Engineer: The target is CASP2 and RIPK1 domain containing adaptor with death domain, and the site is a mostly helical surface. Our binder is an antibody Fv, numbered sequentially along each chain.

Target: MDARDKQVLRSLRLVLCSEVLVEGLIIQYLYQEGILTENHLQEIKSQATSHRKTMMLLDILPTRGPKAFQTFLDSLQEFPWVRDNLERKRKEMMAENPGRIIRLEEPNSLPRCKICCVQTIQERWLSSLL

Starting design: VH: QVQLQESGPGLVKPSETLSLTCTVSGFSDIYYSIHWVRQAPGKGLEWLGVIYAGGVTFYNTPFTSRLTISVDTSKNQFSLKLSSVTAADTAVYYCARLSSKEPDHWGQGTLVTVSS VL: EIVLTQSPDFQSVTPKEKVTITCRASQSVSKFLHWYQQKPDQSPKLLIKHATTLESGIPSRFSGSGSGTDFTLTINSLEAEDAATYYCQQRYSLLFTFGQGTKLEIK

Structure prediction before any mutation:
Amino acid sequence: MDARDKQVLRSLRLVLCSEVLVEGLIIQYLYQEGILTENHLQEIKSQATSHRKTMMLLDILPTRGPKAFQTFLDSLQEFPWVRDNLERKRKEMMAENPGRIIRLEEPNSLPRCKICCVQTIQERWLSSLL
Amino acid sequence: QVQLQESGPGLVKPSETLSLTCTVSGFSDIYYSIHWVRQAPGKGLEWLGVIYAGGVTFYNTPFTSRLTISVDTSKNQFSLKLSSVTAADTAVYYCARLSSKEPDHWGQGTLVTVSS
Amino acid sequence: EIVLTQSPDFQSVTPKEKVTITCRASQSVSKFLHWYQQKPDQSPKLLIKHATTLESGIPSRFSGSGSGTDFTLTINSLEAEDAATYYCQQRYSLLFTFGQGTKLEIK
Repeated sequence: MDARDKQVLRSLRLVLCSEVLVEGLIIQYLYQEGILTENHLQEIKSQATSHRKTMMLLDILPTRGPKAFQTFLDSLQEFPWVRDNLERKRKEMMAENPGRIIRLEEPNSLPRCKICCVQTIQERWLSSLL
Repeated sequence: QVQLQESGPGLVKPSETLSLTCTVSGFSDIYYSIHWVRQAPGKGLEWLGVIYAGGVTFYNTPFTSRLTISVDTSKNQFSLKLSSVTAADTAVYYCARLSSKEPDHWGQGTLVTVSS
Repeated sequence: EIVLTQSPDFQSVTPKEKVTITCRASQSVSKFLHWYQQKPDQSPKLLIKHATTLESGIPSRFSGSGSGTDFTLTINSLEAEDAATYYCQQRYSLLFTFGQGTKLEIK
């Protein structure tokens, strides 16, 4: 999970603990999509309270790879206002730091896609080394 | 077992700041939210906003410039401040615990009148 | 902002009759619509959550139906104690909103 998505989860942790019931569809969906293991399911289910189940899930998710955040968003169909706030906060975090992504494309830029610009810079570098 | 109690002055002058407190008691954890809802005399319910125990707030659009909701978690007290009030802000003000996990809990409401 | 429009605004009803109240959302709220009852000088009381689920302790004469934009609260056999104002509320968007209310009075 990238650092921006980790920060989104951290900033809304108490909202998530207050509003989200993770036992049931959420953890089953995350298991089906390969984000959670069977051991994770058992650890979450073993927690004494719904708040602690949510806390356990929020402790595991940051460790579960680059798709974990989006897959968690997709699991929040029963909590649309919470999902919308996570998405809004994620967009705010991206908008606050657009320059870091753009720096990879720095010289004379322009184009439709920042990834494309990064590849072009890399190709120039490789050509100059030959 | 959860109880909410609104308190504050019943009369506020125009252009001043309306300030209310909601005290919560009963079984609690640190994972709660407090909503504020108001009702003008003879009118419907109007949602004002919500605060979570960690201080995250969401305000209804018309109130974003005038409304502040805050919390003192050590006292289980929540505050509402509405600045630059007019007669249109005369209402019964409720604090409520509205959760997807728990039954609703509403305070009794407190009438605030904005008048010279 | 999601606007909820209730119909009718006011209804005078005879006990034991069936009463229906409608709520229409300006955009889809899926099933995330709730119904409240408020008696004079009292706080609102949640009747139905998620369009159809009766809250604990609410009499079975109350029922809810609908999804998306069109919702109905039904009181199948009105009791005198059901004289109140009824509100729909959406919890689909963070800016939670209420309908304007429907006042039921006993004839």

Analyst: Every structure and binding change here is a computational prediction, with no measurement behind it.

Engineer: What does heavy-chain K101D do? That CDR-H3 lysine lies against target S18 through L21 and hydrogen-bonds to the backbone of C17 and V20.

Analyst: Computed binding goes down relative to the starting design, our current lead. The antibody shifts, the aspartate touches only target L21, and heavy-chain S100 loses a hydrogen bond to target E19. A short acid probably cannot replace lysine as a donor to backbone carbonyls.

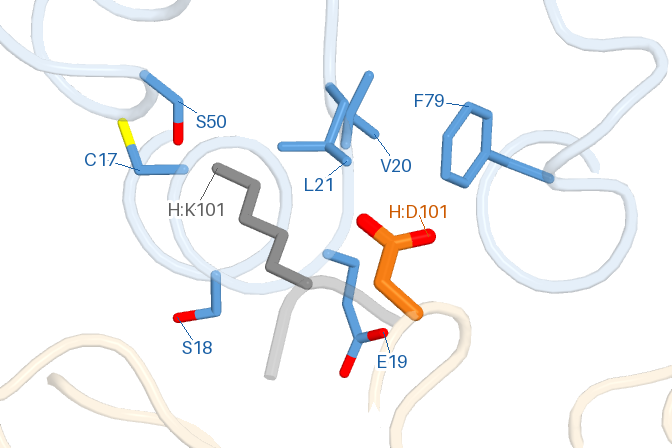
Heavy-chain K101D is shown with the old side chain gray, the new one orange, and target residues, including C17 through L21, blue. Dashes in these pictures mark polar contacts in a single prediction; a bond that most other predictions lack is treated as absent in the text.

Engineer: What about heavy-chain Y31R with Y52W? In CDR-H1, Y31 contacts target C17, S18 and H51. In CDR-H2, Y52 meets target V15 and S18 and hydrogen-bonds to E19.

Analyst: The pair is predicted to be very harmful. No reliable binding geometry emerges, so contacts cannot explain the loss, and neither mutation can be blamed alone.

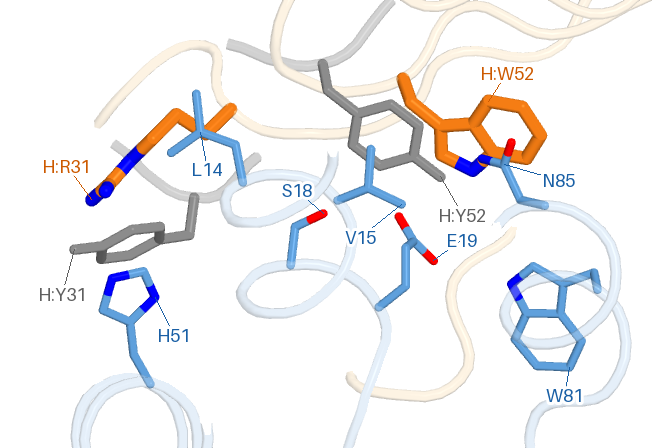
Heavy-chain Y31R and Y52W appear with target V15, S18, E19 and H51.

Engineer: And light-chain F32Y with Y92E? F32 in CDR-L1 rests on target E78 and P80. Y92 in CDR-L3 touches target P80 and bonds backbone to backbone with W81.

Analyst: Together they are predicted to destabilize the complex greatly. The new contacts are uncertain, though added polarity may suit the nonpolar ring of target P80 poorly.

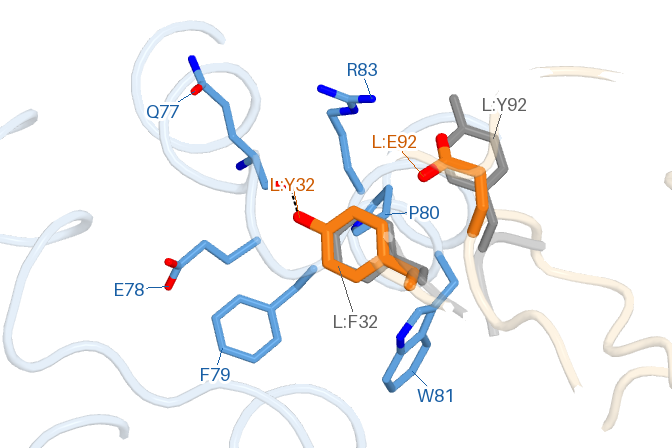
Light-chain F32Y and Y92E appear with target E78, P80 and W81.

Engineer: Heavy-chain G54, in CDR-H2, only grazes target L14. How does G54I fare?

Analyst: Computed binding falls sharply, and the antibody has no dependable placement. The loop may need glycine's small size or backbone freedom.

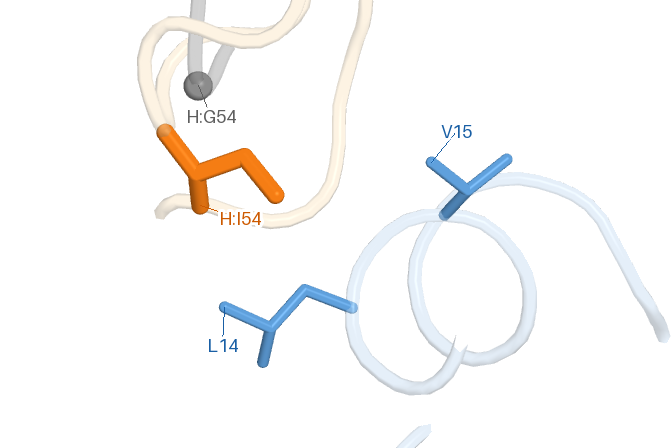
Heavy-chain G54I is shown beside target L14 and V15.

Engineer: What if heavy-chain Y52I alone replaces the tyrosine against target V15, S18 and E19?

Analyst: That is predicted to be very harmful. The resulting geometry is unclear, but isoleucine lacks the flat ring and hydroxyl that plausibly suit this partly polar patch.

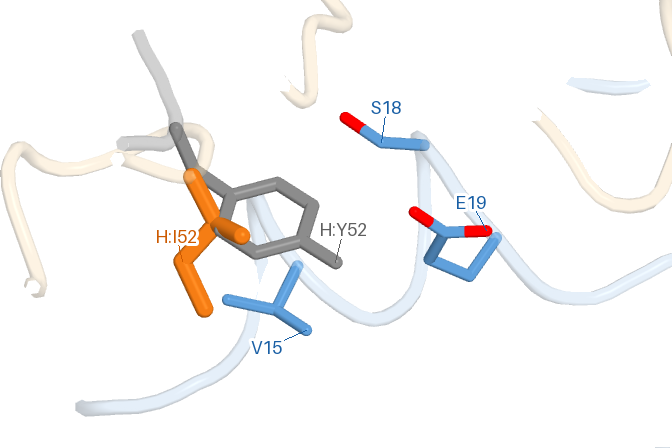
Heavy-chain Y52I is laid onto the earlier pose, beside target V15, S18 and E19.

Engineer: Heavy-chain F58, also in CDR-H2, leans on target N85. What happens with F58N?

Analyst: Computed binding goes up, and this design becomes the current lead. The asparagine hydrogen-bonds to target N85 and R88, suggesting that these polar neighbours prefer an amide to a phenyl ring. The antibody also moves: heavy-chain S33 gains a hydrogen bond to target E19, while heavy-chain A53 and V56 reach target L14 and L12, respectively. In exchange, heavy-chain Y52 and S100 give up hydrogen bonds to target E19.

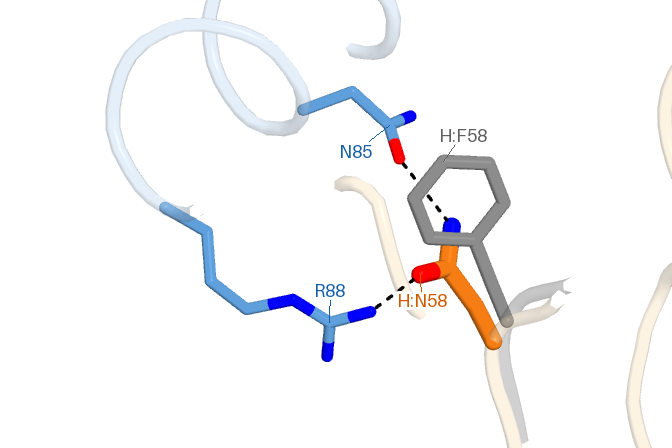
Heavy-chain F58N appears with target N85 and R88, the old binder laid onto the new pose.

Engineer: With that mutation carried forward, what about heavy-chain I30S plus G54K? I30 in CDR-H1 has no lasting target contact, and G54 still brushes target L14.

Analyst: They are predicted to destabilize the complex severely, leaving no trustworthy arrangement. The earlier glycine substitution makes position 54 a suspect, but this design cannot separate the mutations.

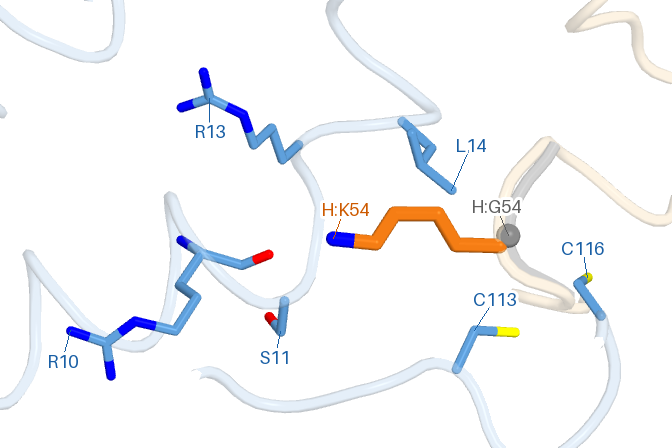
Heavy-chain G54K is laid onto the earlier pose, near target S11, R13 and L14.

Engineer: And heavy-chain Y31M with light-chain L94R? The tyrosine now touches target L14, S18 and H51. The leucine, in CDR-L3, sits against target D84, N85 and R88, its backbone hydrogen-bonding to D84.

Analyst: Computed binding drops steeply. The methionine makes no consistent contact, and the arginine lies near target R88, where like charges probably repel. As the antibody shifts, heavy-chain N58 loses its bond to target R88, and light-chain Y92 its bond to target W81. Either mutation could contribute.

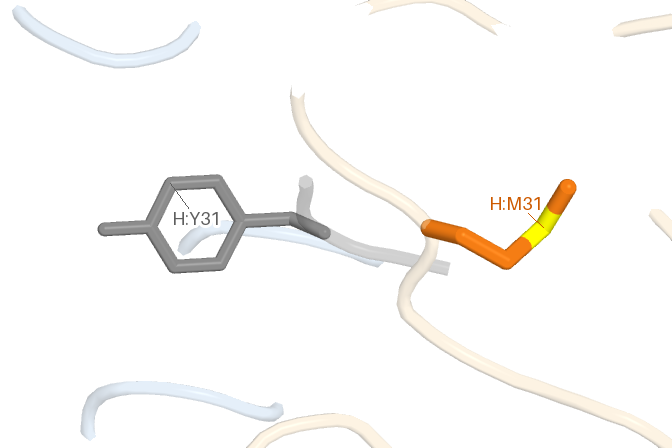
Heavy-chain Y31M is shown with the old binder laid onto the new pose and no target residue close enough to draw.

Engineer: How about heavy-chain G54E with T57S? The glycine skims target L14, while the backbone of T57, in the same loop, hydrogen-bonds to target R88.

Analyst: This design is predicted to be harmful. The glutamate does contact target L14 and bond to the V15 backbone, but the serine scarcely reaches target R88. With the binder repositioned, heavy-chain A53 leaves target L14, and heavy-chain N58 loses its bond to target N85. Those losses may outweigh the gains.

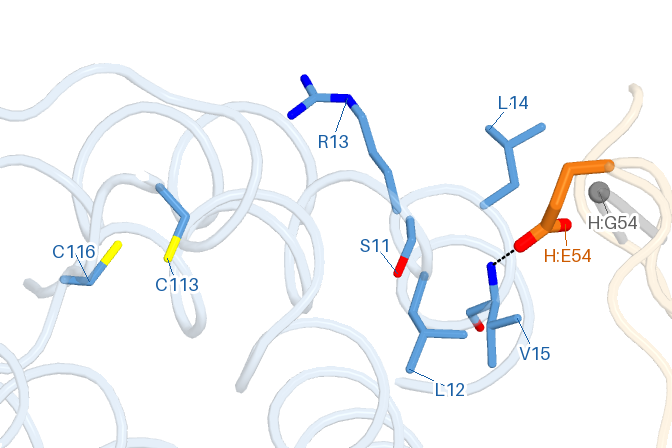
Heavy-chain G54E appears with target S11 through V15.

Engineer: Consider heavy-chain S33N with light-chain L94E. The CDR-H1 serine hydrogen-bonds to target E19, and the leucine contacts target D84, N85 and R88.

Analyst: Computed binding goes far down, with no well-defined complex. Asparagine might crowd target E19, or glutamate might repel target D84, but both ideas are conjecture.

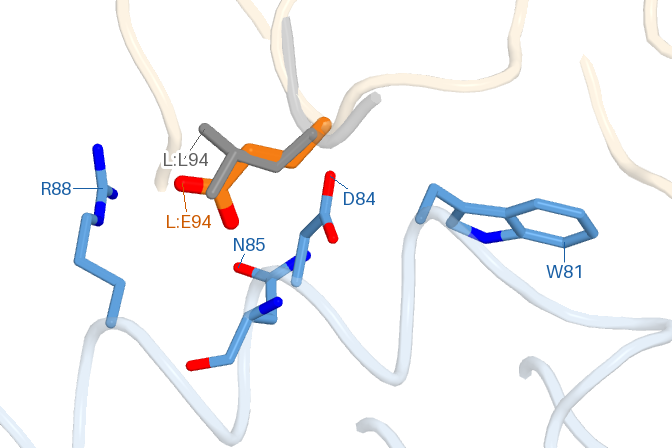
Light-chain L94E is laid onto the earlier pose, among target W81, D84, N85 and R88.

Engineer: What does heavy-chain G54K do by itself, at that faint contact with target L14?

Analyst: It is predicted to be very harmful even without heavy-chain I30S, and its placement is unresolved. Designs with hydrophobic, acidic and basic replacements all fare worse, which suggests that glycine's size or flexibility matters.

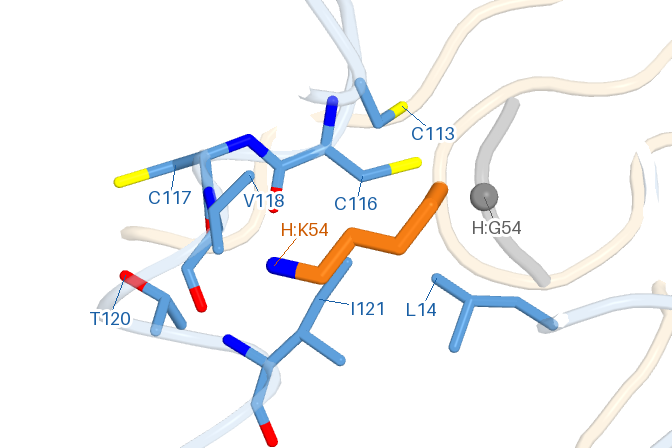
Heavy-chain G54K is laid onto the earlier pose, near target L14, C116 and V118.

Engineer: Heavy-chain Y32, in CDR-H1, has only a glancing contact with target S18. What about Y32N?

Analyst: It is predicted to be harmless, with binding about unchanged, so the current lead stays. Asparagine meets target S18 just as faintly, and this side chain probably contributes little.

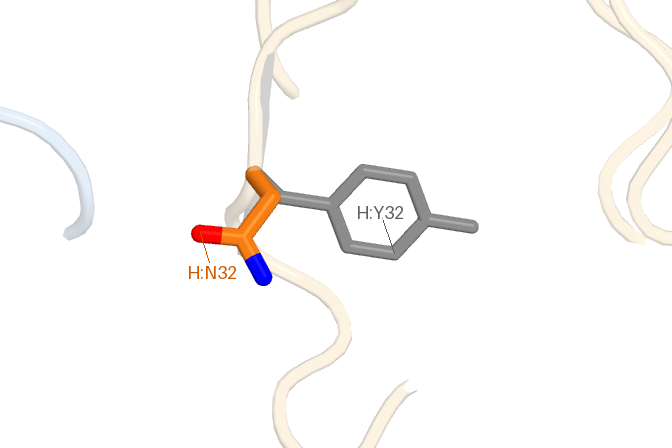
Heavy-chain Y32N is shown with no target residue near enough to draw.

Engineer: And heavy-chain Y52R with light-chain F32L? The tyrosine rests on target V15 and E19, the phenylalanine on target E78, P80 and W81.

Analyst: A large destabilization is predicted. Arginine keeps the tyrosine's partners and adds a salt bridge to target E19, but leucine retains only target P80. The binder shifts, breaking the bonds from heavy-chain S33 and N58 to target E19 and R88, and the salt bridge from light-chain K31 to target E78. A new charge pair apparently cannot repay that disruption.

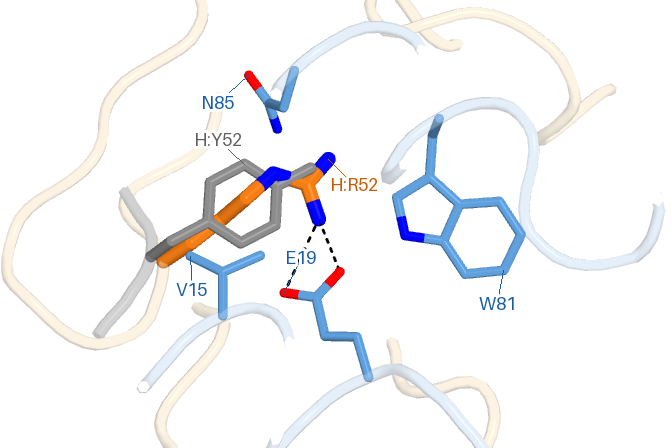
Heavy-chain Y52R appears with target V15, E19, W81 and N85, the old binder laid onto the new pose.

Engineer: What of heavy-chain K101I with light-chain R91M? The lysine bonds to the backbone of target S18 and V20, while the CDR-L3 arginine hardly meets target P80 and W81.

Analyst: Computed binding goes down a long way. In an altered pose, isoleucine lies against target L25 and Y29, methionine grazes target R83, and hydrogen bonds to target D84 and N85 disappear. Losing the lysine's anchoring may let the antibody slide, though its effect is not isolated.

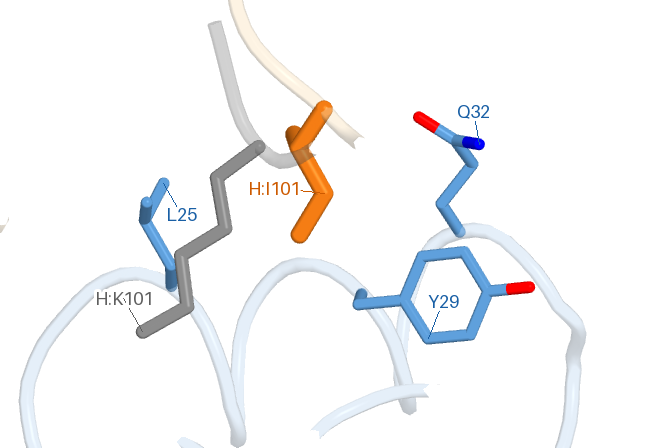
Heavy-chain K101I appears with target L25, Y29 and Q32, the old binder laid onto the new pose.

Engineer: How about heavy-chain S28D with light-chain L94S? The CDR-H1 serine has no regular target contact, and the leucine lies against target D84, N85 and R88.

Analyst: The pair is predicted to stabilize the complex greatly, and both mutations join the current lead. Light-chain S94 keeps the backbone bond to target D84 and adds hydrogen bonds to D84 and R88. The pose adjusts, and light-chain S93 also bonds to target D84. A small, neutral hydroxyl can both donate and accept, so it may suit this mixed-charge patch better than leucine, arginine or glutamate. Heavy-chain D28 makes no persistent contact, but its contribution cannot be excluded.

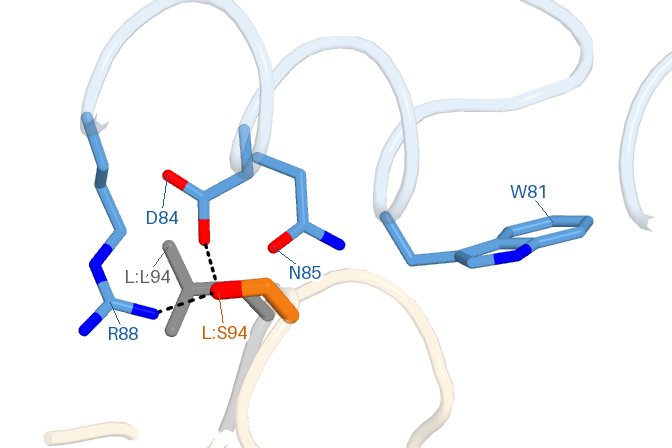
Light-chain L94S appears with target W81, D84, N85 and R88.

Engineer: From there, what about heavy-chain K101M with light-chain F32I? The lysine bonds to the backbone of target C17, S18 and V20, and the phenylalanine covers target E78, P80 and W81.

Analyst: That combination is predicted to be harmful. Methionine lies along target S18 through L21 without the hydrogen bonds. Isoleucine loses contact with target E78, whose salt bridge to light-chain K31 also goes. Hydrophobic contact alone seems a poor substitute, though either mutation could be responsible.

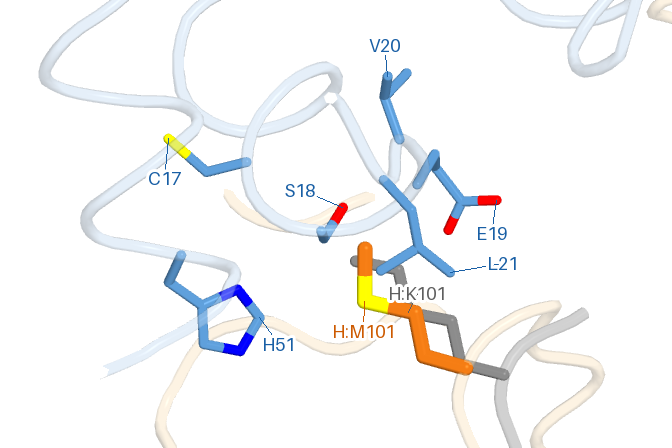
Heavy-chain K101M appears with target C17 through L21 and H51.

Engineer: Which design is best overall?

Analyst: The one carrying heavy-chain S28D and F58N with light-chain L94S. Its predicted binding is far better than the starting design's, and its interface is modelled with confidence.

Final design: VH: QVQLQESGPGLVKPSETLSLTCTVSGFDDIYYSIHWVRQAPGKGLEWLGVIYAGGVTNYNTPFTSRLTISVDTSKNQFSLKLSSVTAADTAVYYCARLSSKEPDHWGQGTLVTVSS VL: EIVLTQSPDFQSVTPKEKVTITCRASQSVSKFLHWYQQKPDQSPKLLIKHATTLESGIPSRFSGSGSGTDFTLTINSLEAEDAATYYCQQRYSSLFTFGQGTKLEIK

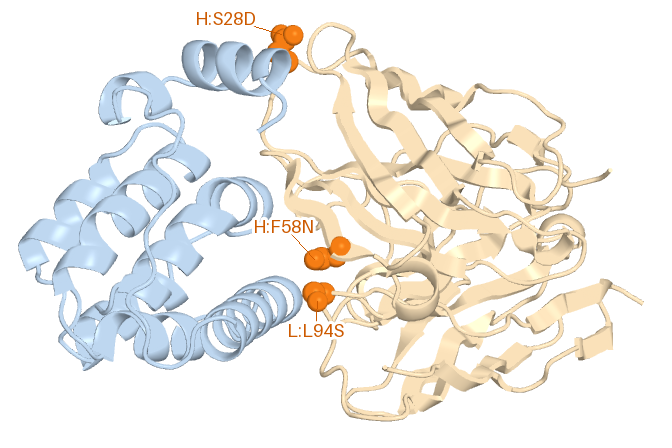
The whole final complex shows the target in pale blue and the binder in pale orange, with side chains that differ from the start as orange spheres.

Engineer: So what does this target want from a binder?

Analyst: Facing target D84, N85 and R88, the predictions favor compact, neutral hydrogen-bonding side chains: asparagine at heavy-chain 58 and serine at light-chain 94, the latter seen only alongside heavy-chain D28. They favor lysine at heavy-chain 101 for the backbone of target C17, S18 and V20, tyrosine at heavy-chain 52 against target V15 and E19, and glycine at heavy-chain 54.

Paired mutations give less direct support for keeping heavy-chain Y31 and S33, and the aromatic light-chain F32 and Y92 around target P80 and W81. The predictions argue against adding bulk at heavy-chain 54, placing a charge at light-chain 94, or removing the hydrogen-bond donor at heavy-chain 101.